An antibody Fv against a HicB family antitoxin

The target, a type II toxin-antitoxin system HicB family antitoxin from Gammaproteobacteria: MQPYLIEMLWSAEDNAYLCIAPDLPGCSAVGDTPVEAVREMQDAMTAWLEACVAMGREQPQPIAQFRRVA

The starting antibody Fv: VH: QVQLVQSGAEVRKPGASVTVSCKTSGYGFDSHSYVWVRQAPGQGLEWMGVIKRKARDQYFAQKFKGRVTLTRDTSTSTVFMELSSLRSDDTAIYYCARQMYDRVGNYVTKIILFWGQGTLVTVSS VL: DIVMTQSPLSLPVTPGEAASISCRSSQSLLDSDGYNLLDWYLQKPGQSPQLLIYLASNRFTGVPHRFSGSGSGTEFTLKISRVEAEDVGVYYCMQHLSGYTFGQGTKVEIK

Predicted structure:
Amino acid sequence: MQPYLIEMLWSAEDNAYLCIAPDLPGCSAVGDTPVEAVREMQDAMTAWLEACVAMGREQPQPIAQFRRVA
Amino acid sequence: QVQLVQSGAEVRKPGASVTVSCKTSGYGFDSHSYVWVRQAPGQGLEWMGVIKRKARDQYFAQKFKGRVTLTRDTSTSTVFMELSSLRSDDTAIYYCARQMYDRVGNYVTKIILFWGQGTLVTVSS
Amino acid sequence: DIVMTQSPLSLPVTPGEAASISCRSSQSLLDSDGYNLLDWYLQKPGQSPQLLIYLASNRFTGVPHRFSGSGSGTEFTLKISRVEAEDVGVYYCMQHLSGYTFGQGTKVEIK
Repeated sequence: MQPYLIEMLWSAEDNAYLCIAPDLPGCSAVGDTPVEAVREMQDAMTAWLEACVAMGREQPQPIAQFRRVA
Repeated sequence: QVQLVQSGAEVRKPGASVTVSCKTSGYGFDSHSYVWVRQAPGQGLEWMGVIKRKARDQYFAQKFKGRVTLTRDTSTSTVFMELSSLRSDDTAIYYCARQMYDRVGNYVTKIILFWGQGTLVTVSS
Repeated sequence: DIVMTQSPLSLPVTPGEAASISCRSSQSLLDSDGYNLLDWYLQKPGQSPQLLIYLASNRFTGVPHRFSGSGSGTEFTLKISRVEAEDVGVYYCMQHLSGYTFGQGTKVEIK
């Protein structure tokens, strides 16, 4: 797996930690602790990338961390 | 990939109850919220309710309070919607859908992204 | 309850022409961070709804650039710059500021 940016934040509405990968649209995960959220996010990213392969699509490039410079 | 597969069509008489199941595959059943939306024949979409990742956190459209029960079962990765005291105007296609998150700038929002195929429930005398 | 009103309810379009769909809410959909909690869905014949636009103007991944959303507060517009045959279906706006409310739908069809 390429090194995609993972963003973690607290969701007050869900009372949970939320992970999002900006380079992987619709790829997100939730957990009661930061460690749980990251574990769920690893599964989410793996499944998301496997769906790309199954559909014959190239995996996105991990560029989101560079967009923060702008 | 996440897929939502709903139970088959149902026929009921007025006053009965119906349960529609929504089985998920892929990742993250325990960490996601599910919404229920229905569509009467020839009409638009109508939100019924949501069950959050913690099953006790449920919210309903006012129209359906008291008649809709939502449950979720981790062992089968399935969400259930029960509608009681059925009336003929409850005839509709019932959809389950999973909420996901996406980001715009520094703002995070929920989107209704993965939808089941729909379940026709017919209520007739 | 927030009431969502779409116009027109039926929109026959010649292929290659533009289409415009209006959506009005009974109250402002701006949240405290200045984002409009309004999404657009397309339901093609015989299919489940699919997300097109979220937060008034953001195209979801894979949605063609001919779709654009605009508006703020209580007035919103979905535009299709050049309608294609695959764009046939019913378009719904949906608010998610307080619960969820769909508009009545706009049926787009080729004439």

Residues are numbered sequentially along each chain. The prefixes H: and L: mark the antibody's heavy and light chains, and residues without a prefix belong to the target. Every structure and binding effect here was computed, and none was measured.

Let us begin with the site. The target offered a set of strands carrying the hydrophobic Leu18, Ile20 and Val30, with the acidic Glu7, Glu13, Asp14 and Asp32 around them. In the starting model, CDR-H3 lay on these strands and CDR-H2 brought positive charges to the acidic loops. CDR-H1 reached a helix at Ala44 and Ala47, while the light chain touched Pro25. Each variant was made from the best design so far, which we will call the baseline, and compared with it.

1. The first variant, H:G28P/H:Y101F, left predicted affinity about where it was. H:Gly28 had only grazed Glu40, whereas the proline rested against Asp43 and Ala44 on the helix. In CDR-H3, removing the tyrosine hydroxyl cost the hydrogen bond to Asp14, and the ring lost touch with Ile20 and Val30. The phenylalanine still lay on Leu18 and Ser28 and kept the backbone hydrogen bond to Ser28. A gain at one position may have offset a loss at the other, but the pair cannot tell us that. The baseline stayed.

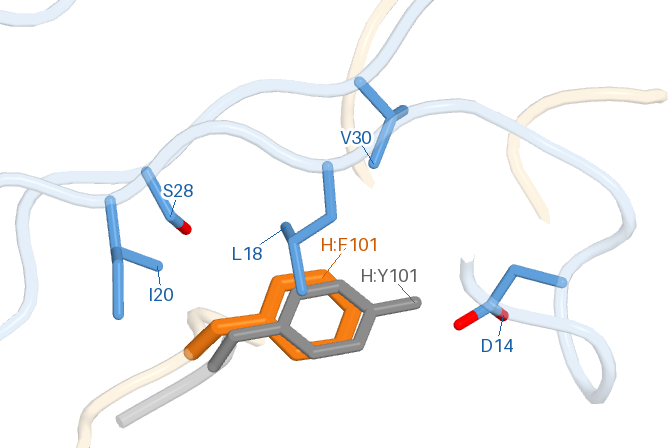
H:Y101F beside Asp14, Leu18, Ile20, Ser28 and Val30, with the old side chain in gray, the new one in orange and target residues in blue. Here and below, any dashes link polar atoms that lie close in one sampled model; the text goes by what most predictions agree on, which may be fewer bonds.

2. With H:R53E in CDR-H2, predicted binding was essentially unchanged. The arginine had packed against Val30 and formed a salt bridge with Asp32. Glutamate kept the Val30 contact, gave up the bridge and placed a negative charge near Asp14. H:Lys110 also lost its bridge to Glu13. We might have expected a penalty, so the result suggests that the arginine's charge was worth little here, perhaps because H:Lys54 also paired with Asp32. The replacement was not kept.

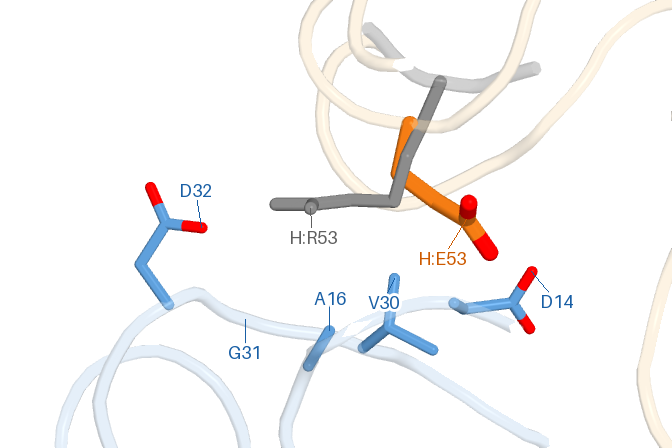
H:R53E with Asp14, Val30 and Asp32 among the surrounding target residues.

3. H:D102N in CDR-H3 also made no appreciable difference to predicted affinity. The aspartate had been at the edge of contact with Gly26, and the asparagine, whose amide can donate a hydrogen bond, made one to that residue's backbone. Meanwhile H:Tyr101 slipped away from Val30. One new hydrogen bond did not amount to a net gain, and the starting design remained the baseline.

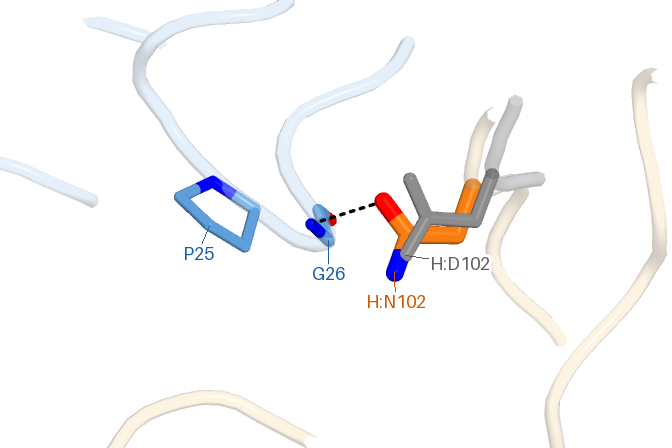
H:D102N next to Pro25 and Gly26.

4. The variant H:R53H/H:R56S was predicted to bind more tightly. Histidine still packed on Val30, exchanged the Asp32 salt bridge for a hydrogen bond and added contact with Asp14. Position H:56 had no stable contact as either arginine or serine. Now look at the neighbours: H:Ser31 formed a backbone-to-backbone hydrogen bond with Val30, and H:Lys54 reached the backbone of Asn15, although H:Tyr101 lost its Val30 contact. The compact ring may have let the loops settle closer, but the two replacements came together and we cannot divide the credit. Both entered the baseline.

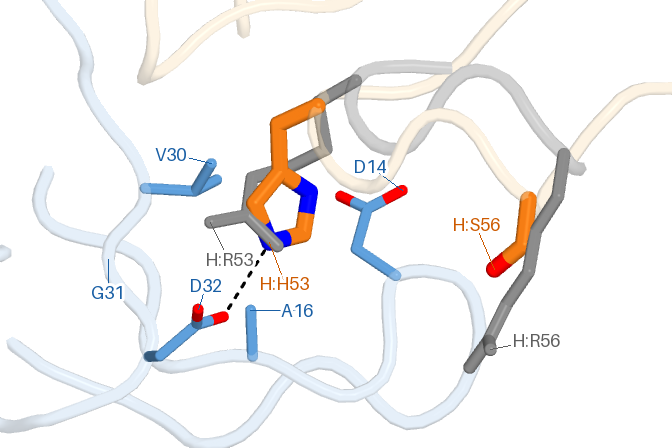
H:R53H/H:R56S, shown with target residues including Asp14, Ala16, Val30 and Asp32.

5. Predicted affinity held steady with H:R103N. This CDR-H3 arginine had lain against Glu7 and Ile20 and formed a salt bridge with Glu7. The shorter, neutral asparagine retained only the Ile20 contact. That bridge therefore seemed dispensable, possibly because pairing two charges barely repaid the cost of taking them out of water. We stayed with the baseline from variant 4.

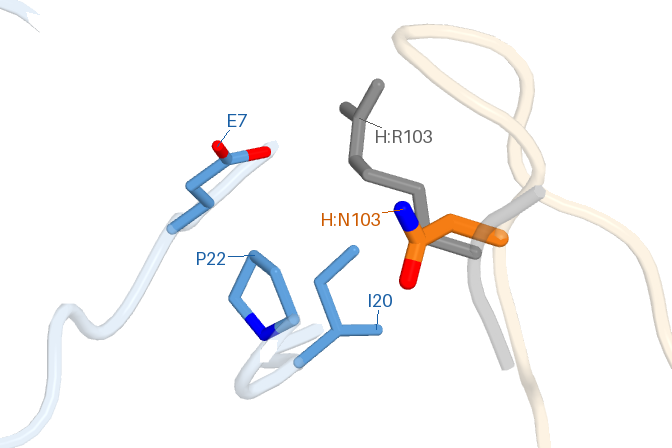
H:R103N near Glu7, Ile20 and Pro22.

6. When H:K52G was tried, predicted affinity decreased. This CDR-H2 lysine had formed salt bridges with both Glu13 and Asp14, as well as a hydrogen bond to the Glu13 backbone. Glycine, with no side chain, lost them all, and new contacts elsewhere, including a hydrogen bond from H:Tyr101 to Ser11, did not compensate. Here a single replacement isolated the effect. A positive group held by two carboxylates and a backbone carbonyl appeared to matter, though glycine may also have loosened the loop. The lysine stayed.

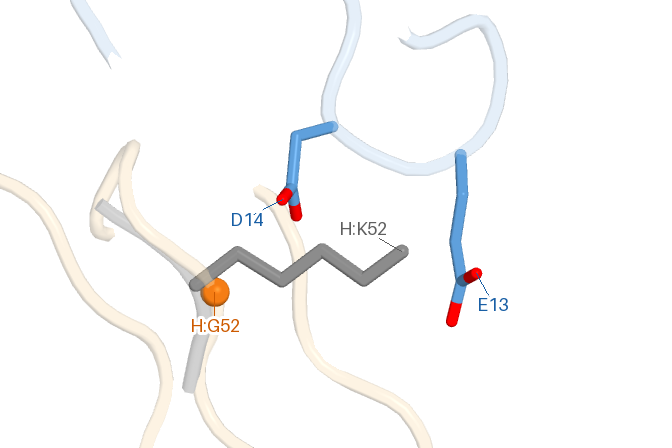
H:K52G facing Glu13 and Asp14.

7. The pair H:S56R/H:M100E was predicted to bind more weakly. The restored arginine made a hydrogen bond to the Asn15 backbone, while H:Lys54 lost its own bond there and gained a bridge to Glu36. In CDR-H3, methionine had packed on Gly26; glutamate kept that contact and added a hydrogen bond to Ser28. The new bonds do not explain the decline. Perhaps a carboxylate was costly in a spot that had held a nonpolar side chain, or perhaps the arginine disturbed CDR-H2. Neither was carried forward.

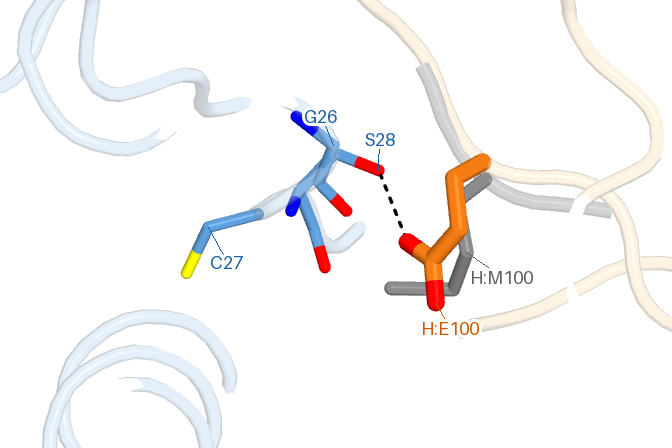
H:M100E alongside Gly26, Cys27 and Ser28.

8. H:H53R/H:N106D lowered predicted affinity as well. Arginine recovered the salt bridge with Asp32 and remained on Val30, but lost the histidine's contact with Asp14. The backbone bond between H:Ser31 and Val30 disappeared, as did the bond from H:Lys54 to Asn15 and the bridge from H:Lys52 to Asp14. Position H:106 in CDR-H3 had no lasting contact before or after. The losses pointed toward position H:53, without proving it responsible, and the baseline was retained.

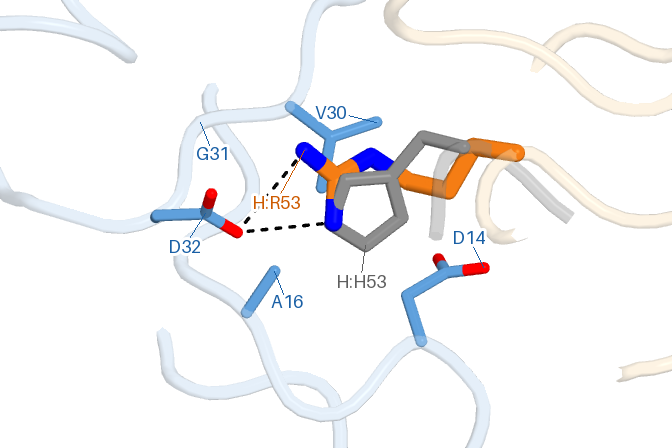
H:H53R with the nearby Asp14, Ala16, Val30 and Asp32.

9. For H:R103K/H:L113D, the prediction was weaker binding. Lysine preserved the Glu7 salt bridge and the Ile20 contact, although it no longer packed on Glu7. At the far end of CDR-H3, H:Leu113 had just brushed Gly26, and aspartate made no stable contact. Further away, H:Ser31 lost its backbone bond to Val30 and H:Lys54 its bridge to Asp32. Since position H:103 had tolerated asparagine, the charge replacing leucine was the likelier cause, perhaps through altered support of the loop. Both replacements were dropped.

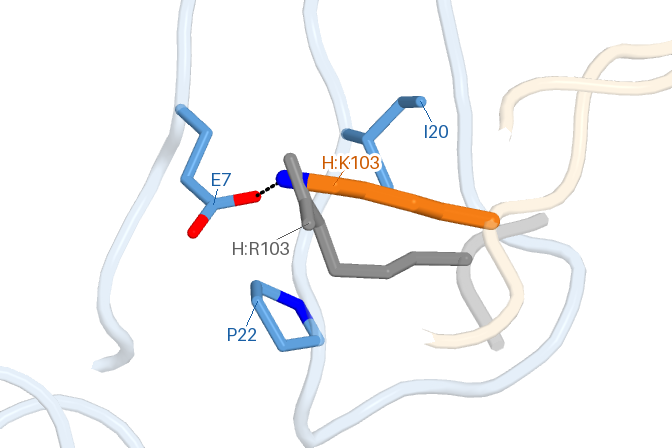
H:R103K beside Glu7, Ile20 and Pro22.

10. Predicted affinity fell with H:H53R/H:Q99E. Neither glutamine nor glutamate at H:99, at the base of CDR-H3, held a contact with the target. Arginine at H:53 again bridged to Asp32 and left Asp14, and again the hydrogen bonds from H:Ser31 to Val30 and from H:Lys54 to Asn15 vanished. Seeing the same losses with two different partner replacements strengthened the inference that histidine supported this network. The baseline did not change.

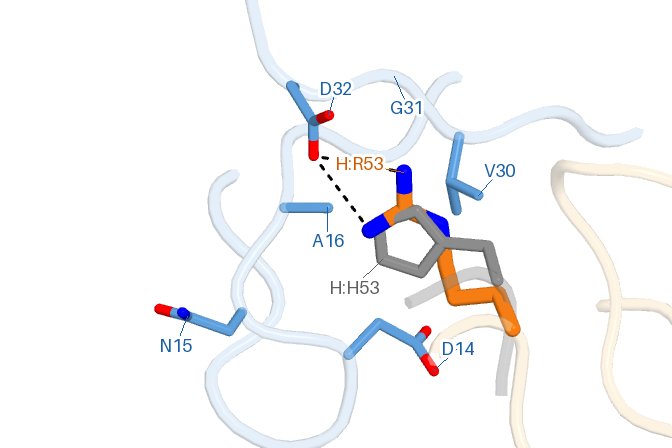
H:H53R amid target residues including Asp14, Asn15, Val30 and Asp32.

11. The variant H:Q99E/H:D102T was predicted to bind far more tightly. In this baseline, H:Asp102 had packed on Pro25 and Gly26 and hydrogen bonded to the Gly26 backbone. Threonine kept only the hydrogen bond, while H:Leu113 came to rest on Gly26. H:Glu99, previously a glutamine without contacts, sat near the like charge of Glu13. These contacts do not account for so large a gain. A beta-branched threonine might have steadied the loop, which neutral asparagine need not have done in variant 3, but neither replacement was tested alone. The pair became part of the baseline.

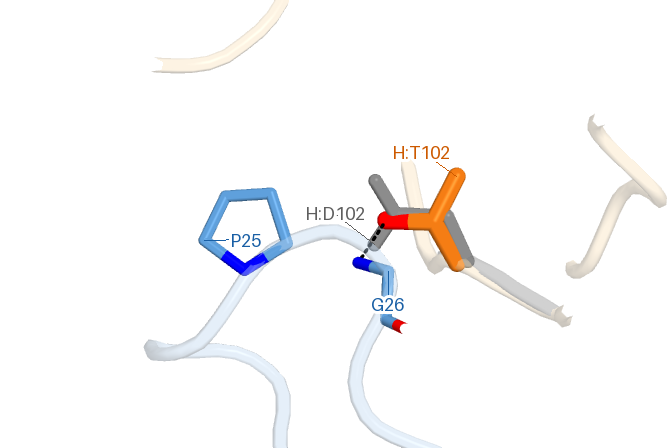
H:D102T next to Pro25 and Gly26.

12. On its own, H:N106D had no clear effect on predicted affinity. Neither side chain made a persistent contact with the target, so the extra charge had no evident partner to attract or repel. Although the baseline had since changed, this made the return to arginine at H:53 the more plausible cause of the decline in variant 8. The asparagine was kept.

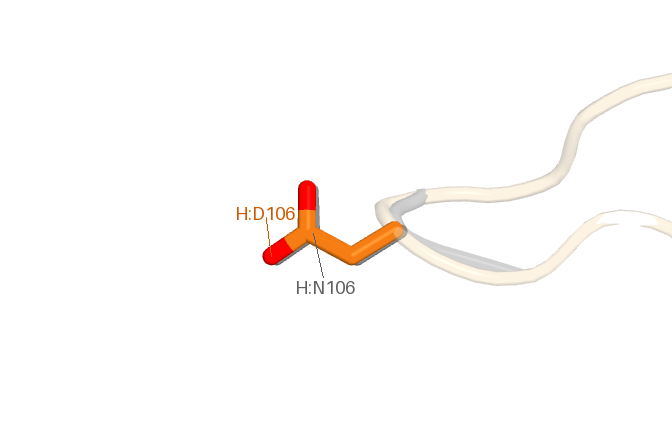
H:N106D, with no target residue close enough to be drawn.

13. Turning to the light chain, L:T61F in CDR-L2 increased predicted affinity. In the baseline, the threonine had touched only Trp48. Phenylalanine kept that contact and extended to Pro25, Cys52, Arg57 and Pro60. Tryptophan, cysteine and proline offer largely nonpolar surfaces, as does the stem of an arginine, so the ring probably covered a patch that threonine was too small to fill. This gain belonged to a single replacement, which joined the baseline.

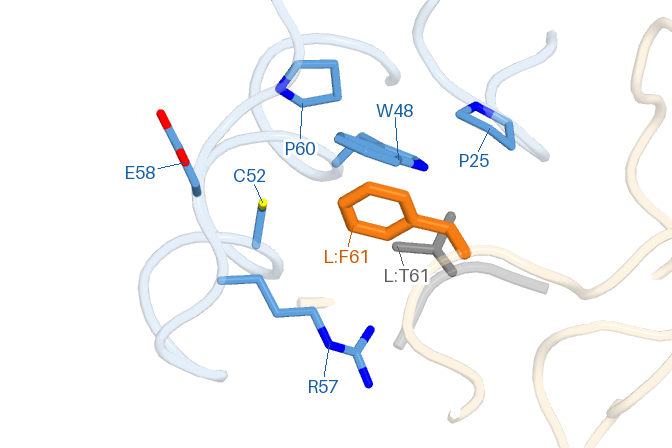
L:T61F among Pro25, Trp48, Cys52, Arg57, Glu58 and Pro60.

14. H:S33Y/H:L113W was predicted to bind much more weakly. In CDR-H1, serine had scarcely reached Asp14, whereas tyrosine hydrogen bonded to it and packed on both Asp14 and Val30. Tryptophan added Trp48 to the leucine's contact with Gly26. But notice what was given up: H:Ser31 no longer packed on Val30, H:Lys52 lost its bridge to Glu13, and H:Lys54 lost its bond to Asn15. One or both large rings may have crowded the interface and displaced established contacts. The baseline kept serine and leucine.

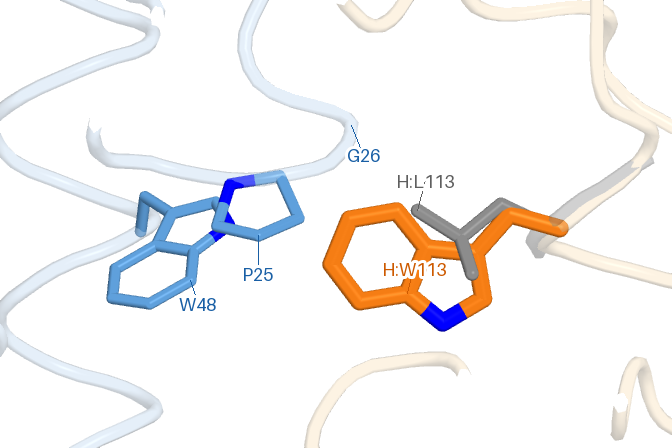
H:L113W near Pro25, Gly26 and Trp48.

15. With H:Y27N/H:L113Q, predicted affinity decreased. The CDR-H1 tyrosine had covered Asp43, Ala44 and Ala47, and asparagine reached only Asp43. Glutamine at H:113 largely withdrew from Gly26, and H:Ser31 lost its packing on Val30. Both replacements exchanged hydrophobic surface for a polar amide, so lost packing was a reasonable explanation, though we cannot say which mattered more. Neither was adopted.

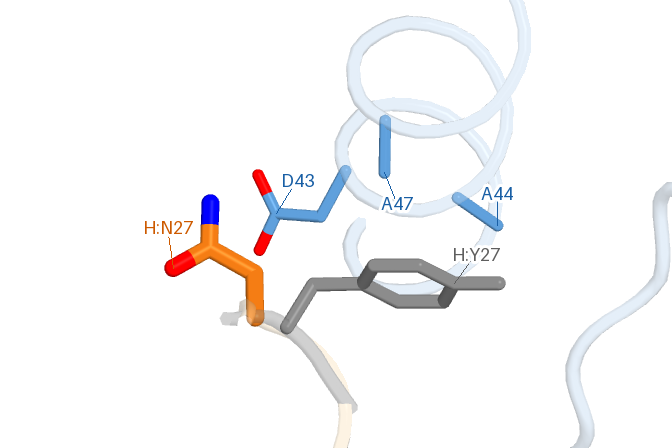
H:Y27N against Asp43, Ala44 and Ala47.

The best design overall was variant 13, carrying H:R53H/H:R56S/H:Q99E/H:D102T/L:T61F. It was predicted to bind far more tightly than the starting Fv, and its interface was modelled with confidence.

Its sequence: VH: QVQLVQSGAEVRKPGASVTVSCKTSGYGFDSHSYVWVRQAPGQGLEWMGVIKHKASDQYFAQKFKGRVTLTRDTSTSTVFMELSSLRSDDTAIYYCAREMYTRVGNYVTKIILFWGQGTLVTVSS VL: DIVMTQSPLSLPVTPGEAASISCRSSQSLLDSDGYNLLDWYLQKPGQSPQLLIYLASNRFFGVPHRFSGSGSGTEFTLKISRVEAEDVGVYYCMQHLSGYTFGQGTKVEIK

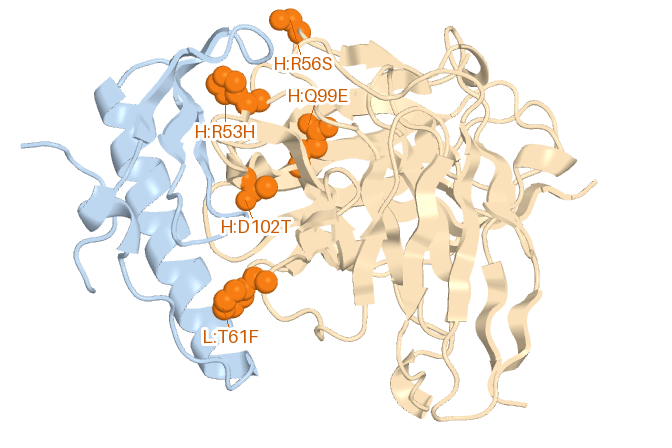
The whole final complex, with the target in pale blue, the Fv in pale orange and the side chains that differ from the start as orange spheres.

So what did this target want from a binder? The clearest predictions favored a lysine at H:52, engaging Glu13 and Asp14, and an aromatic ring at L:61, covering the patch around Pro25, Trp48 and Pro60. Paired replacements supported histidine at H:53, on Val30 and Asp32, together with the hydrogen bonds that H:Ser31 and H:Lys54 made to the target's backbone. They also pointed to an aromatic residue at H:27 over the helix alanines. In CDR-H3, H:Tyr101 lay on Leu18 and Ser28, and the predictions favored glutamate at H:99 combined with threonine at H:102, for reasons that remained unclear. The Glu7 salt bridge at H:103 seemed optional, and H:106 accepted a negative charge.

As for what to avoid, the predictions argued against removing the side chain at H:52 or returning to arginine at H:53. Glutamate at H:100, tyrosine at H:33 and charged, polar or bulkier substitutes for H:Leu113 all appeared in variants with lower predicted affinity, although always with a second replacement. Overall, the models favored filling open nonpolar surface while preserving the existing hydrogen bond network, and an extra salt bridge or hydrogen bond was not by itself a reliable sign of improvement.